The starting design was an antibody Fv set against a DUF3861 domain-containing protein from Rheinheimera sp., over a loop and the strands flanking it.

Target sequence: MQHHYRVQLQKLDDSAAVLQFDCQNHDDIFAILARSQGKLKLTETEHQALIVGLKLFSEVMMQHRKEELFKEFQPHFKQFIGHLKRTVRGSGPEVSE

Starting design: VH: QVQLRESGPGLVKPSQTLSLTCTVSGDSITNKKYAWNWIRQRPGRGLEWIGYIFSYGITNYNPSLRSRIAISLETAKNQLSLRLSSVSAADTAIYYCARTRGYLISGQVHLAIDFWGQGTLVTVSS VL: DIQMTQSPSSLSASVGDRVTITCRASHNISSSLNWYQQKPGKAPKLLIYAADNLQSGVPSRFSGSGSRTDFTLTISSLQPEDFAAYYCQQGLLFPWTFGQGTRLEIK

In silico complex, binder last:
């Protein structure tokens, strides 16, 4: 199932620096944010930046995984994601940050 | 005070490419505070935003025109340009270039078009 | 795309009248709503930004209000130079879109 997103990056100053693009992801990123909330030793904004950044990056990498830019990094990314998932599961509701 | 002036041919034949230039004075088009727009107004109709470009060369285009638009900066002349390909009579309009700035209010940024050029009429006719 | 609908499409009024023009967005645009004035044969001019902020150099008889989807431009005491077309515009999401305009005429 493809989820469709609109991403807007806006600089928080008095400039007109805005980028908008549409993208797809096979994951519901909001569901992932909810499941992982409070499970990492991160601030709320760090957690949001990490999860959103990972999902946007991984979707692009997955579509190009055989290409020179990505092919040698993919095993390392898989290891990191595995560690992240274990940390989220192992943290449970009672783990203090 | 910033001033914008559009220039280009007033008459373009169908299927050709419309090319316009906007000359900016009183400010630099590389000023990181601003984005530079093209907007058109077709006869008897309202305003239609075509797209904008800011100092890094990053563009945002109206999807209805995206396949036919190119907006670019010509920094040596302090100019921006619009190229609209494969024109038809439906592209007859007054074309404006315009400046956008941001306003940071209570932690939110609001964009507005604070200065407009005088406009130039482009007629598409065989 | 976010549709912007203005009401009324045209309006006749006399000098000294209080005039109200409304603008409705099809989606919540928070306060990202701008108003422009366009006199015949001239380029548009920014009046109000971010729903209710008066642009520098614009007379204080102009004011804006509203949020989310419903917005209002008010001219408290109409002057001869105010007979023009007025456009609202949402600046939240690309493509930026304008209302169809309101033509304000001499009664």
């Amino acid at each position: 199932m493809q989820h469709h997103y609109r991403v807007q990056l806006q600089k928080l100053d008095d400039s007109a620096a805005v980028l908008q693009f549409d993208c797809q992801n096979h994951d519901d990123i909001f569901a992932i944010l909810a499941r992982s909330q409070g499970k990492l030793k991160l601030t709320e904004t760090e957690h949001q930046a990490l999860i959103v950044g990972l999902k946007l990056f991984s979707e692009v990498m997955m579509q190009h995984r055989k290409e020179e830019l990505f092919k040698e990094f993919q095993p390392h990314f898989k290891q990191f994601i595995g560690h992240l998932k274990r940390t989220v599961r192992g943290s449970g509701p009672e783990v203090s940050e | 005070q910033v001033q914008l002036r559009e220039s280009g041919p007033g008459l373009v034949k169908p299927s050709q490419t419309l090319s316009l230039t906007c000359t900016v004075s009183g400010d630099s088009i590389t000023n990181k505070k601003y984005a530079w727009n093209w907007i058109r107004q077709r006869p008897g109709r309202g305003l239609e935003w075509i797209g904008y470009i800011f100092s890094y060369g990053i563009t945002n285009y109206n999807p209805s025109l995206r396949s036919r638009i190119a907006i670019s900066l010509e920094t040596a002349k302090n100019q921006l340009s619009l190229r609209l390909s494969s024109v038809s009579a439906a592209d007859t309009a007054i074309y404006y270039c315009a400046r956008t700035r941001g306003y940071l209010i209570s932690g939110q940024v609001h964009l507005a078009i604070d200065f407009w050029g005088q406009g130039t009429l482009v007629t598409v006719s065989s | 795309d976010i549709q912007m609908t203005q009401s009324p499409s045209s309006l006749s009024a006399s000098v000294g009248d209080r005039v109200t023009i409304t603008c409705r967005a099809s989606h919540n645009i928070s306060s990202s709503l701008n108003w422009y004035q366009q006199k015949p044969g001239k380029a548009p001019k920014l009046l109000i930004y971010a729903a209710d902020n008066l642009q520098s150099g614009v007379p204080s008889r102009f004011s804006g209000s509203g949020s989310r989807t419903d917005f209002t431009l008010t001219i408290s005491s109409l002057q001869p130079e105010d007979f023009a077309a007025y456009y609202c515009q949402q600046g939240l999401l690309f493509p930026w879109t304008f209302g169809q305009g309101t033509r304000l005429e001499i009664k």

Numbering runs sequentially along each chain rather than by an antibody scheme. All structures and binding changes here are computational predictions, not experimental observations.

The target loop ran from Lys11 to Ala17. Heavy-chain Lys33 formed a salt bridge with its Asp14, Tyr52 hydrogen-bonded to the backbone of its Ala16, and CDR-H3 lay along it. On the strands, light-chain Leu92 bonded through its backbone to target Gln8, while light-chain Phe94 rested on target Val18 and Gln20.

The first variant was heavy-chain K33Y + N60D + R101L + L104N. Besides its salt bridge, Lys33 had a backbone bond with target Ala16. Asn60 bonded to the target's Val18 backbone, Arg101 grazed Ala16, and Leu104 leaned on Asp13. Predicted binding was reduced, and no reliable pose emerged. Removing positive charge near an acidic loop may have contributed, but no single substitution could be blamed.

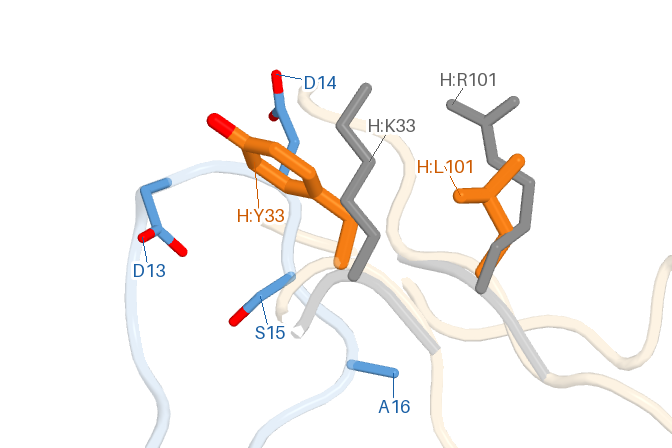
Heavy-chain K33Y and R101L near target Asp13 to Ala16, with old side chains gray, new ones orange and target residues blue. In every panel, a dashed line is a polar contact in that particular model; a bond that most other predictions lack is treated as absent in the text.

Next came heavy-chain N60F + Q108T with light-chain L93Y. Asn60 had its bond to target Val18, Gln108 had no stable contact, and Leu93 brushed target Gln8 and Gln20. Predicted affinity decreased, again without a trustworthy pose. A bulky ring at position 60 might have crowded the target strand.

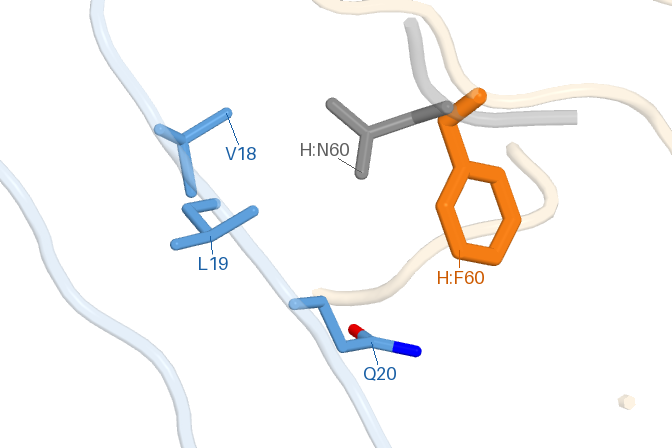
Heavy-chain N60F beside target Val18, Leu19 and Gln20.

Heavy-chain K32D + F54N + N60G replaced a lysine that skimmed target Ser15, a phenylalanine lying on Ala17 and Val18, and the same asparagine. This was expected to help, and it became the baseline. Asp32 sat lightly against target Lys11, Ser15 and Ala16, Asn54 made only glancing contacts, and Gly60 had no lasting ones. Heavy-chain Tyr52 gained a hydrogen bond to the target's Val18 backbone and Tyr56 one to Lys11, while the Lys33 salt bridge and Leu111's packing on target Val18 were lost. Smaller side chains probably let the loop settle differently, and an acid suits the neighborhood of Lys11, though the credit was shared.

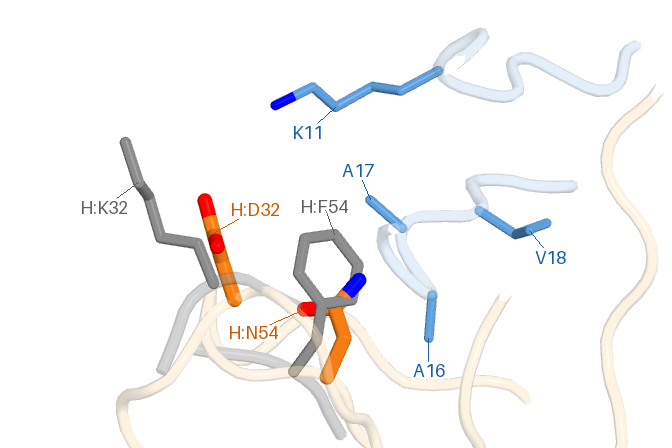
Heavy-chain F54N and K32D with target Lys11, Ala16, Ala17 and Val18.

Light-chain L93Y was then tried alone, at the leucine that brushed target Gln8 and Gln20. Predicted binding was essentially unchanged, so it was not kept. The tyrosine packed against Gln8, and heavy-chain Tyr52 and Leu111 against target Val18, to no evident benefit. This hinted that the earlier loss with L93Y came from its heavy-chain partners, although the baseline had since changed.

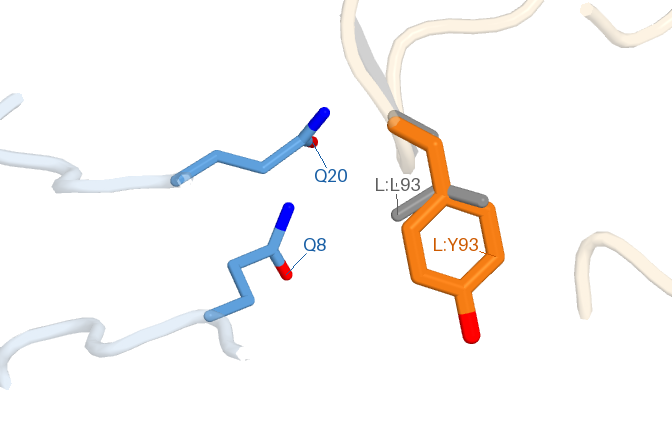
Light-chain L93Y next to target Gln8 and Gln20.

Heavy-chain Y103R altered a CDR-H3 tyrosine with no persistent target contact. Predicted affinity increased greatly, making this the new baseline. The arginine only grazed target Asp13 and Asp14, but heavy-chain Leu104 gained a backbone hydrogen bond to Asp14, and Asn54 now packed against target Ala17. With no salt bridge modelled, the likely reason was looser attraction to the acidic pair, perhaps with better seating of CDR-H3.

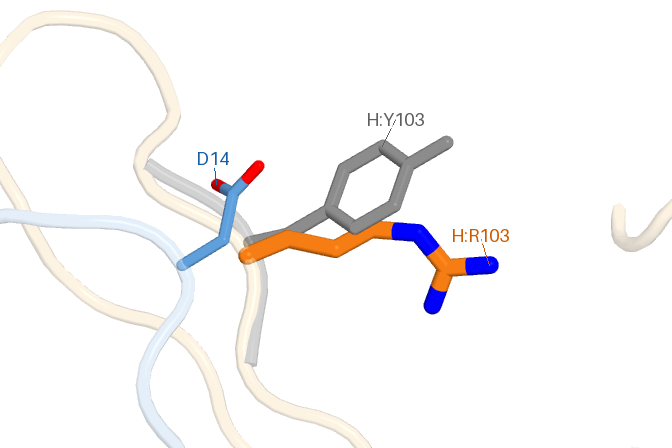
Heavy-chain Y103R near target Asp14.

In heavy-chain I58V + R101H + G102H + L104Y, the old Ile58 had lightly touched target Val18 and Leu19, Arg101 Ala16, and Gly102 the stretch from Asp14 to Ala16. Leu104 had rested on target Leu12 and Asp13 and bonded to Asp14. The set was expected to hurt badly. No dependable pose was found, so crowding by the new rings and loss of Arg101's charge were only possible causes.

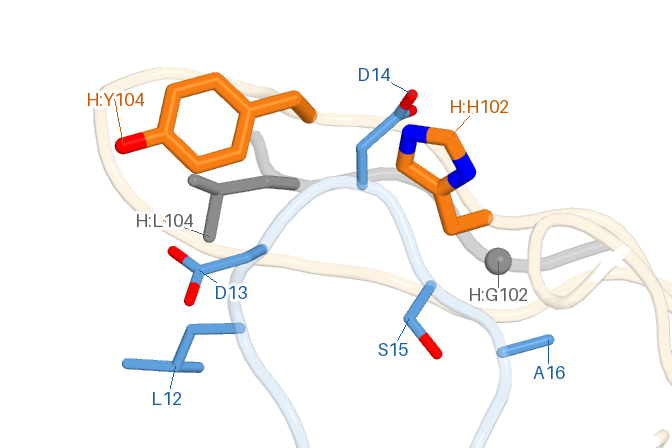
Heavy-chain L104Y and G102H along target Leu12 to Ala16.

Heavy-chain G102I + R103H + L104T changed the same glycine and leucine, plus the arginine beside the target's aspartates. Predicted affinity fell sharply. Ile102 pressed against target Asp14 and Ser15, and heavy-chain Val109 gained packing on Gln10, but His103 and Thr104 had no steady hold. Mostly neutral histidine would be a poor stand-in for arginine, and a branched residue in place of glycine may have bent CDR-H3 away from its bond to Asp14.

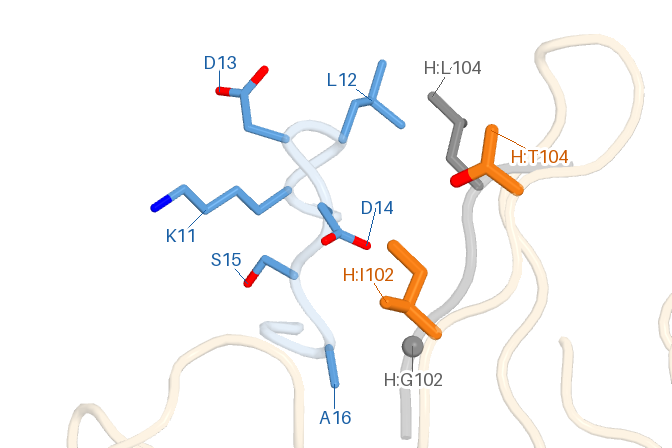
Heavy-chain G102I and L104T with target Lys11 to Ala16.

Heavy-chain Q108D involved a glutamine that did not engage the target. Predicted binding was greatly reduced. The aspartate made no stable contact either, so contacts did not explain the drop. Longer-range repulsion from the target's acidic loop, or a change in CDR-H3 shape, could have been responsible.

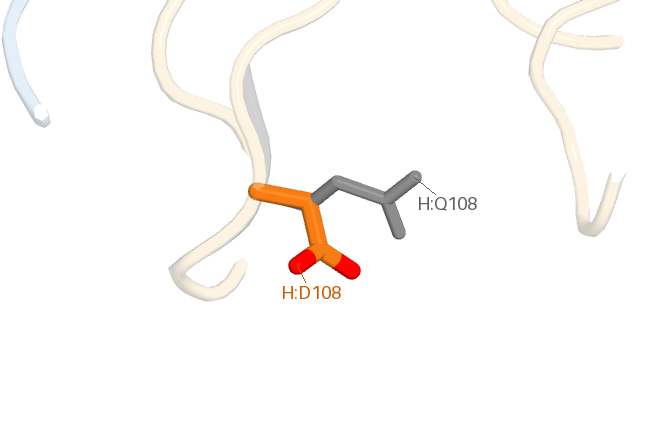
Heavy-chain Q108D, with no target residue close enough to draw.

Another variant joined heavy-chain Y34R to light-chain L92F + F94W. Tyr34 skimmed target Ala16, Leu92 bonded through its backbone to Gln8, and Phe94 lay on Val18 and Gln20 with a backbone bond to the latter. The outcome was a large decrease in predicted affinity. The new residues kept all of these contacts, leaving the cause unclear, though the larger rings or the arginine may have strained the antibody's own packing.

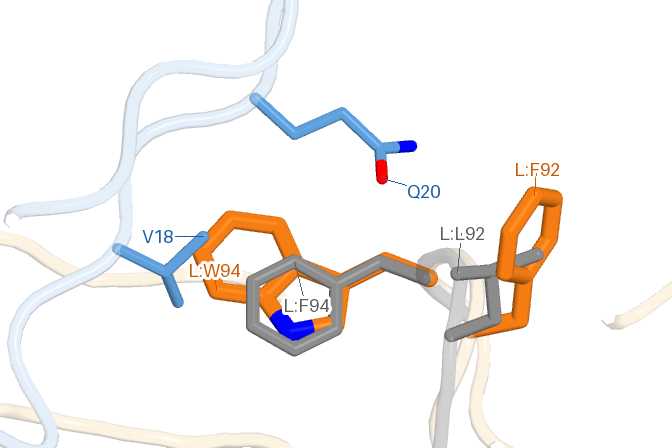
Light-chain F94W and L92F with target Val18 and Gln20.

Heavy-chain L104N, on its own, replaced the leucine lying over target Leu12 and Asp13. It was expected to make little difference, and the baseline stayed. Asn104 kept the backbone bond to target Asp14 and traded packing for a hydrogen bond to the Leu12 backbone, while heavy-chain Val109 picked up target Gln10. This position apparently did not need a hydrophobic side chain.

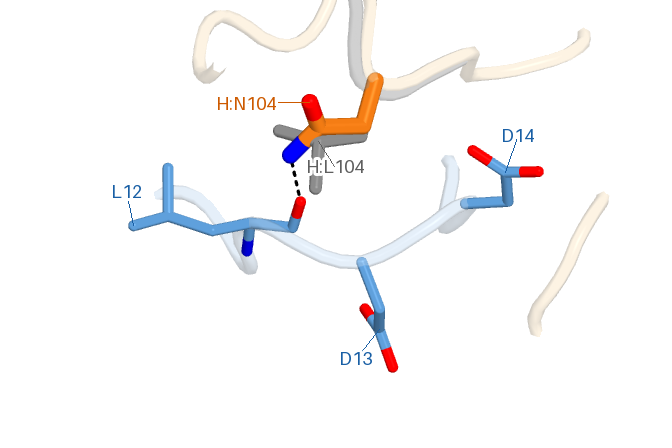
Heavy-chain L104N beside target Leu12, Asp13 and Asp14.

Light-chain G91S added a small side chain to a CDR-L3 position with no regular target contact. Predicted binding stayed about the same, and it was not adopted. The serine also stayed clear of the target and seemed simply to be tolerated.

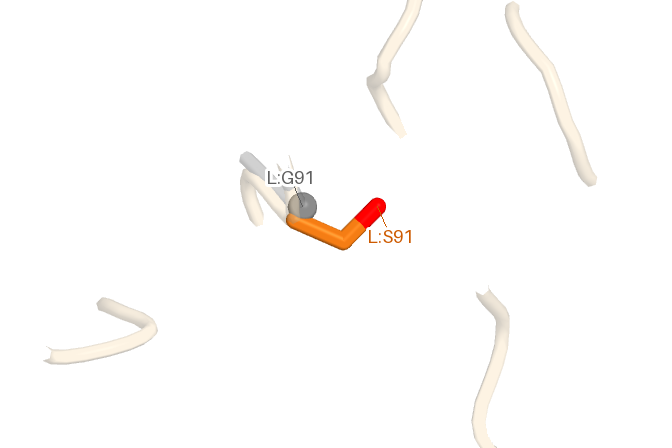
Light-chain G91S, with no target residue within drawing range.

Heavy-chain G60D + L104N + V109T + H110Y came next. Gly60 and His110 had no firm contacts, Leu104 held target Leu12 to Asp14, and Val109 rested on Leu12. Predicted binding was improved, and all four substitutions entered the baseline. Thr109 kept that packing while hydrogen-bonding to the target's Asp13 backbone and, through its own backbone, to Gln10. Asn104 packed against Asp13 and retained the Asp14 bond, Asp60 grazed target Gln20, and Tyr110 stayed out of contact. Heavy-chain Asp32 also closed in on target Lys11. Threonine, shaped like valine but bearing a hydroxyl, was a plausible contributor, though it was never tested alone.

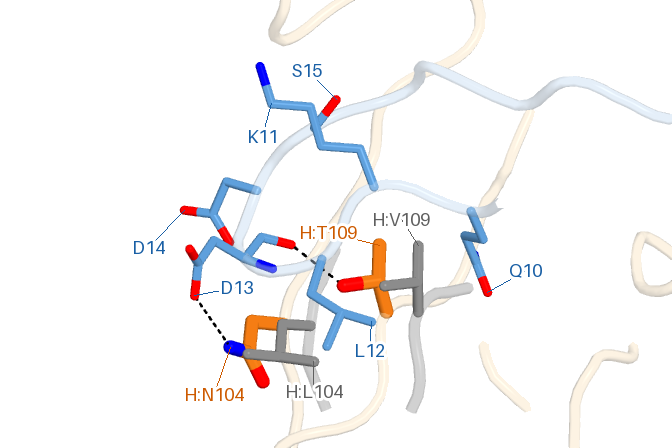
Heavy-chain V109T and L104N against target Gln10 to Ser15.

Heavy-chain L111Y enlarged a leucine that sat on target Ala16. Predicted affinity hardly moved, so leucine remained. Tyr111 kept Ala16, reached Val18 and hydrogen-bonded to Gln10, and heavy-chain Tyr52 also packed against Val18. However, heavy-chain Asn54 lost its bond to the Val18 backbone and Thr109 its packing on target Leu12, so gains and losses probably cancelled.

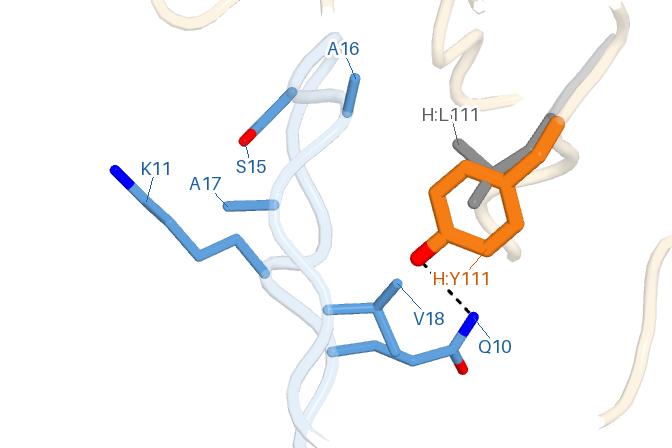
Heavy-chain L111Y among target Gln10, Lys11 and Ser15 to Val18.

With heavy-chain Y34L + Y52F + D60S + T109E, the outgoing Tyr34 and Asp60 had only brushed target Ala16 and Gln20, respectively. Tyr52 had bonded to the backbones of Ala16 and Val18, and Thr109 had held Gln10, Leu12 and Asp13. This was expected to hurt considerably. Leu34 still skimmed Ala16 and Ser60 lost touch, while Phe52, lacking the hydroxyl, lost its hydrogen bonds. Glu109 packed against Gln10 and Leu12 and bonded to the Asp14 backbone, but put its negative charge close to that aspartate. Heavy-chain Lys33 gained a bond to the target's Asp13 backbone, whereas Asn54 lost its Val18 bond and Asn104 its Asp13 packing. The missing hydroxyl and the charge repulsion were the likeliest causes.

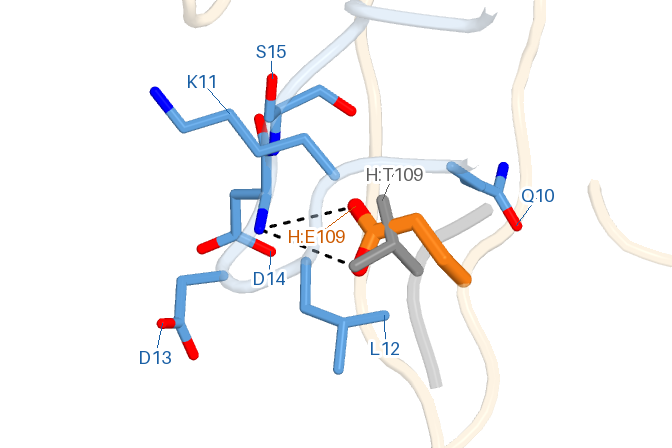
Heavy-chain T109E with target Gln10 to Ser15.

Heavy-chain I29V + A112S with light-chain G91S changed residues that all lacked steady target contact. Predicted binding was about unchanged, and the baseline stood. The replacements made no contacts either, as might be expected of modest changes outside the interface.

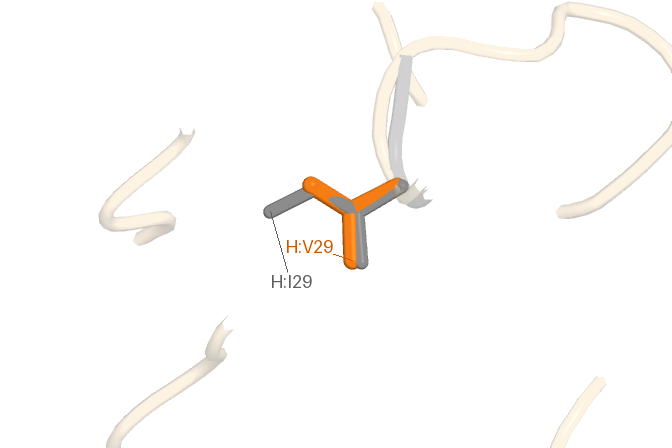
Heavy-chain I29V, with no target residue near enough to show.

The best design overall carried heavy-chain K32D + F54N + N60D + Y103R + L104N + V109T + H110Y and the original light chain. Its predicted binding was far better than the start's, with moderate confidence in the modelled interface.

Final design: VH: QVQLRESGPGLVKPSQTLSLTCTVSGDSITNDKYAWNWIRQRPGRGLEWIGYINSYGITDYNPSLRSRIAISLETAKNQLSLRLSSVSAADTAIYYCARTRGRNISGQTYLAIDFWGQGTLVTVSS VL: DIQMTQSPSSLSASVGDRVTITCRASHNISSSLNWYQQKPGKAPKLLIYAADNLQSGVPSRFSGSGSRTDFTLTISSLQPEDFAAYYCQQGLLFPWTFGQGTRLEIK

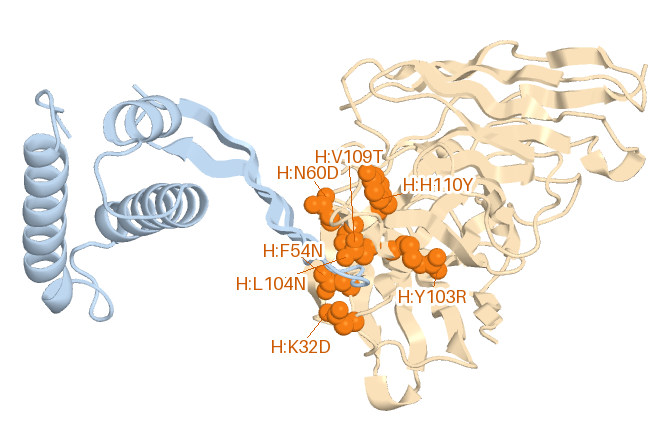
The whole final complex, with the target pale blue, the binder pale orange and side chains that differ from the start as orange spheres.

For this target, the predictions favored polar groups that meet the exposed backbone, with charges matched locally. On the heavy chain, Asp32 formed a salt bridge with target Lys11 and bonded to Ser15 and Ala16, with Tyr56 also bonding to Lys11. Tyr52's hydroxyl and the compact Asn54 met the backbone at target Ala16 and Val18, while Ile58 and Leu111 gave hydrophobic cover to Leu19 and Ala16. In CDR-H3, arginine at 103, near target Asp13 and Asp14, was the clearest single gain. Position 104 accepted leucine or asparagine, both keeping the backbone bond to Asp14, and threonine suited 109. Light-chain Leu92 and Phe94 held the strands at target Gln8, Val18 and Gln20.

The predictions disfavored aspartate at heavy-chain 108. On weaker evidence from combined substitutions, they also argued against glutamate at heavy-chain 109, replacing Gly102, Arg101 or Tyr34, removing Tyr52's hydroxyl, and enlarging light-chain 92 and 94. Extra contacts alone did not reliably raise predicted affinity.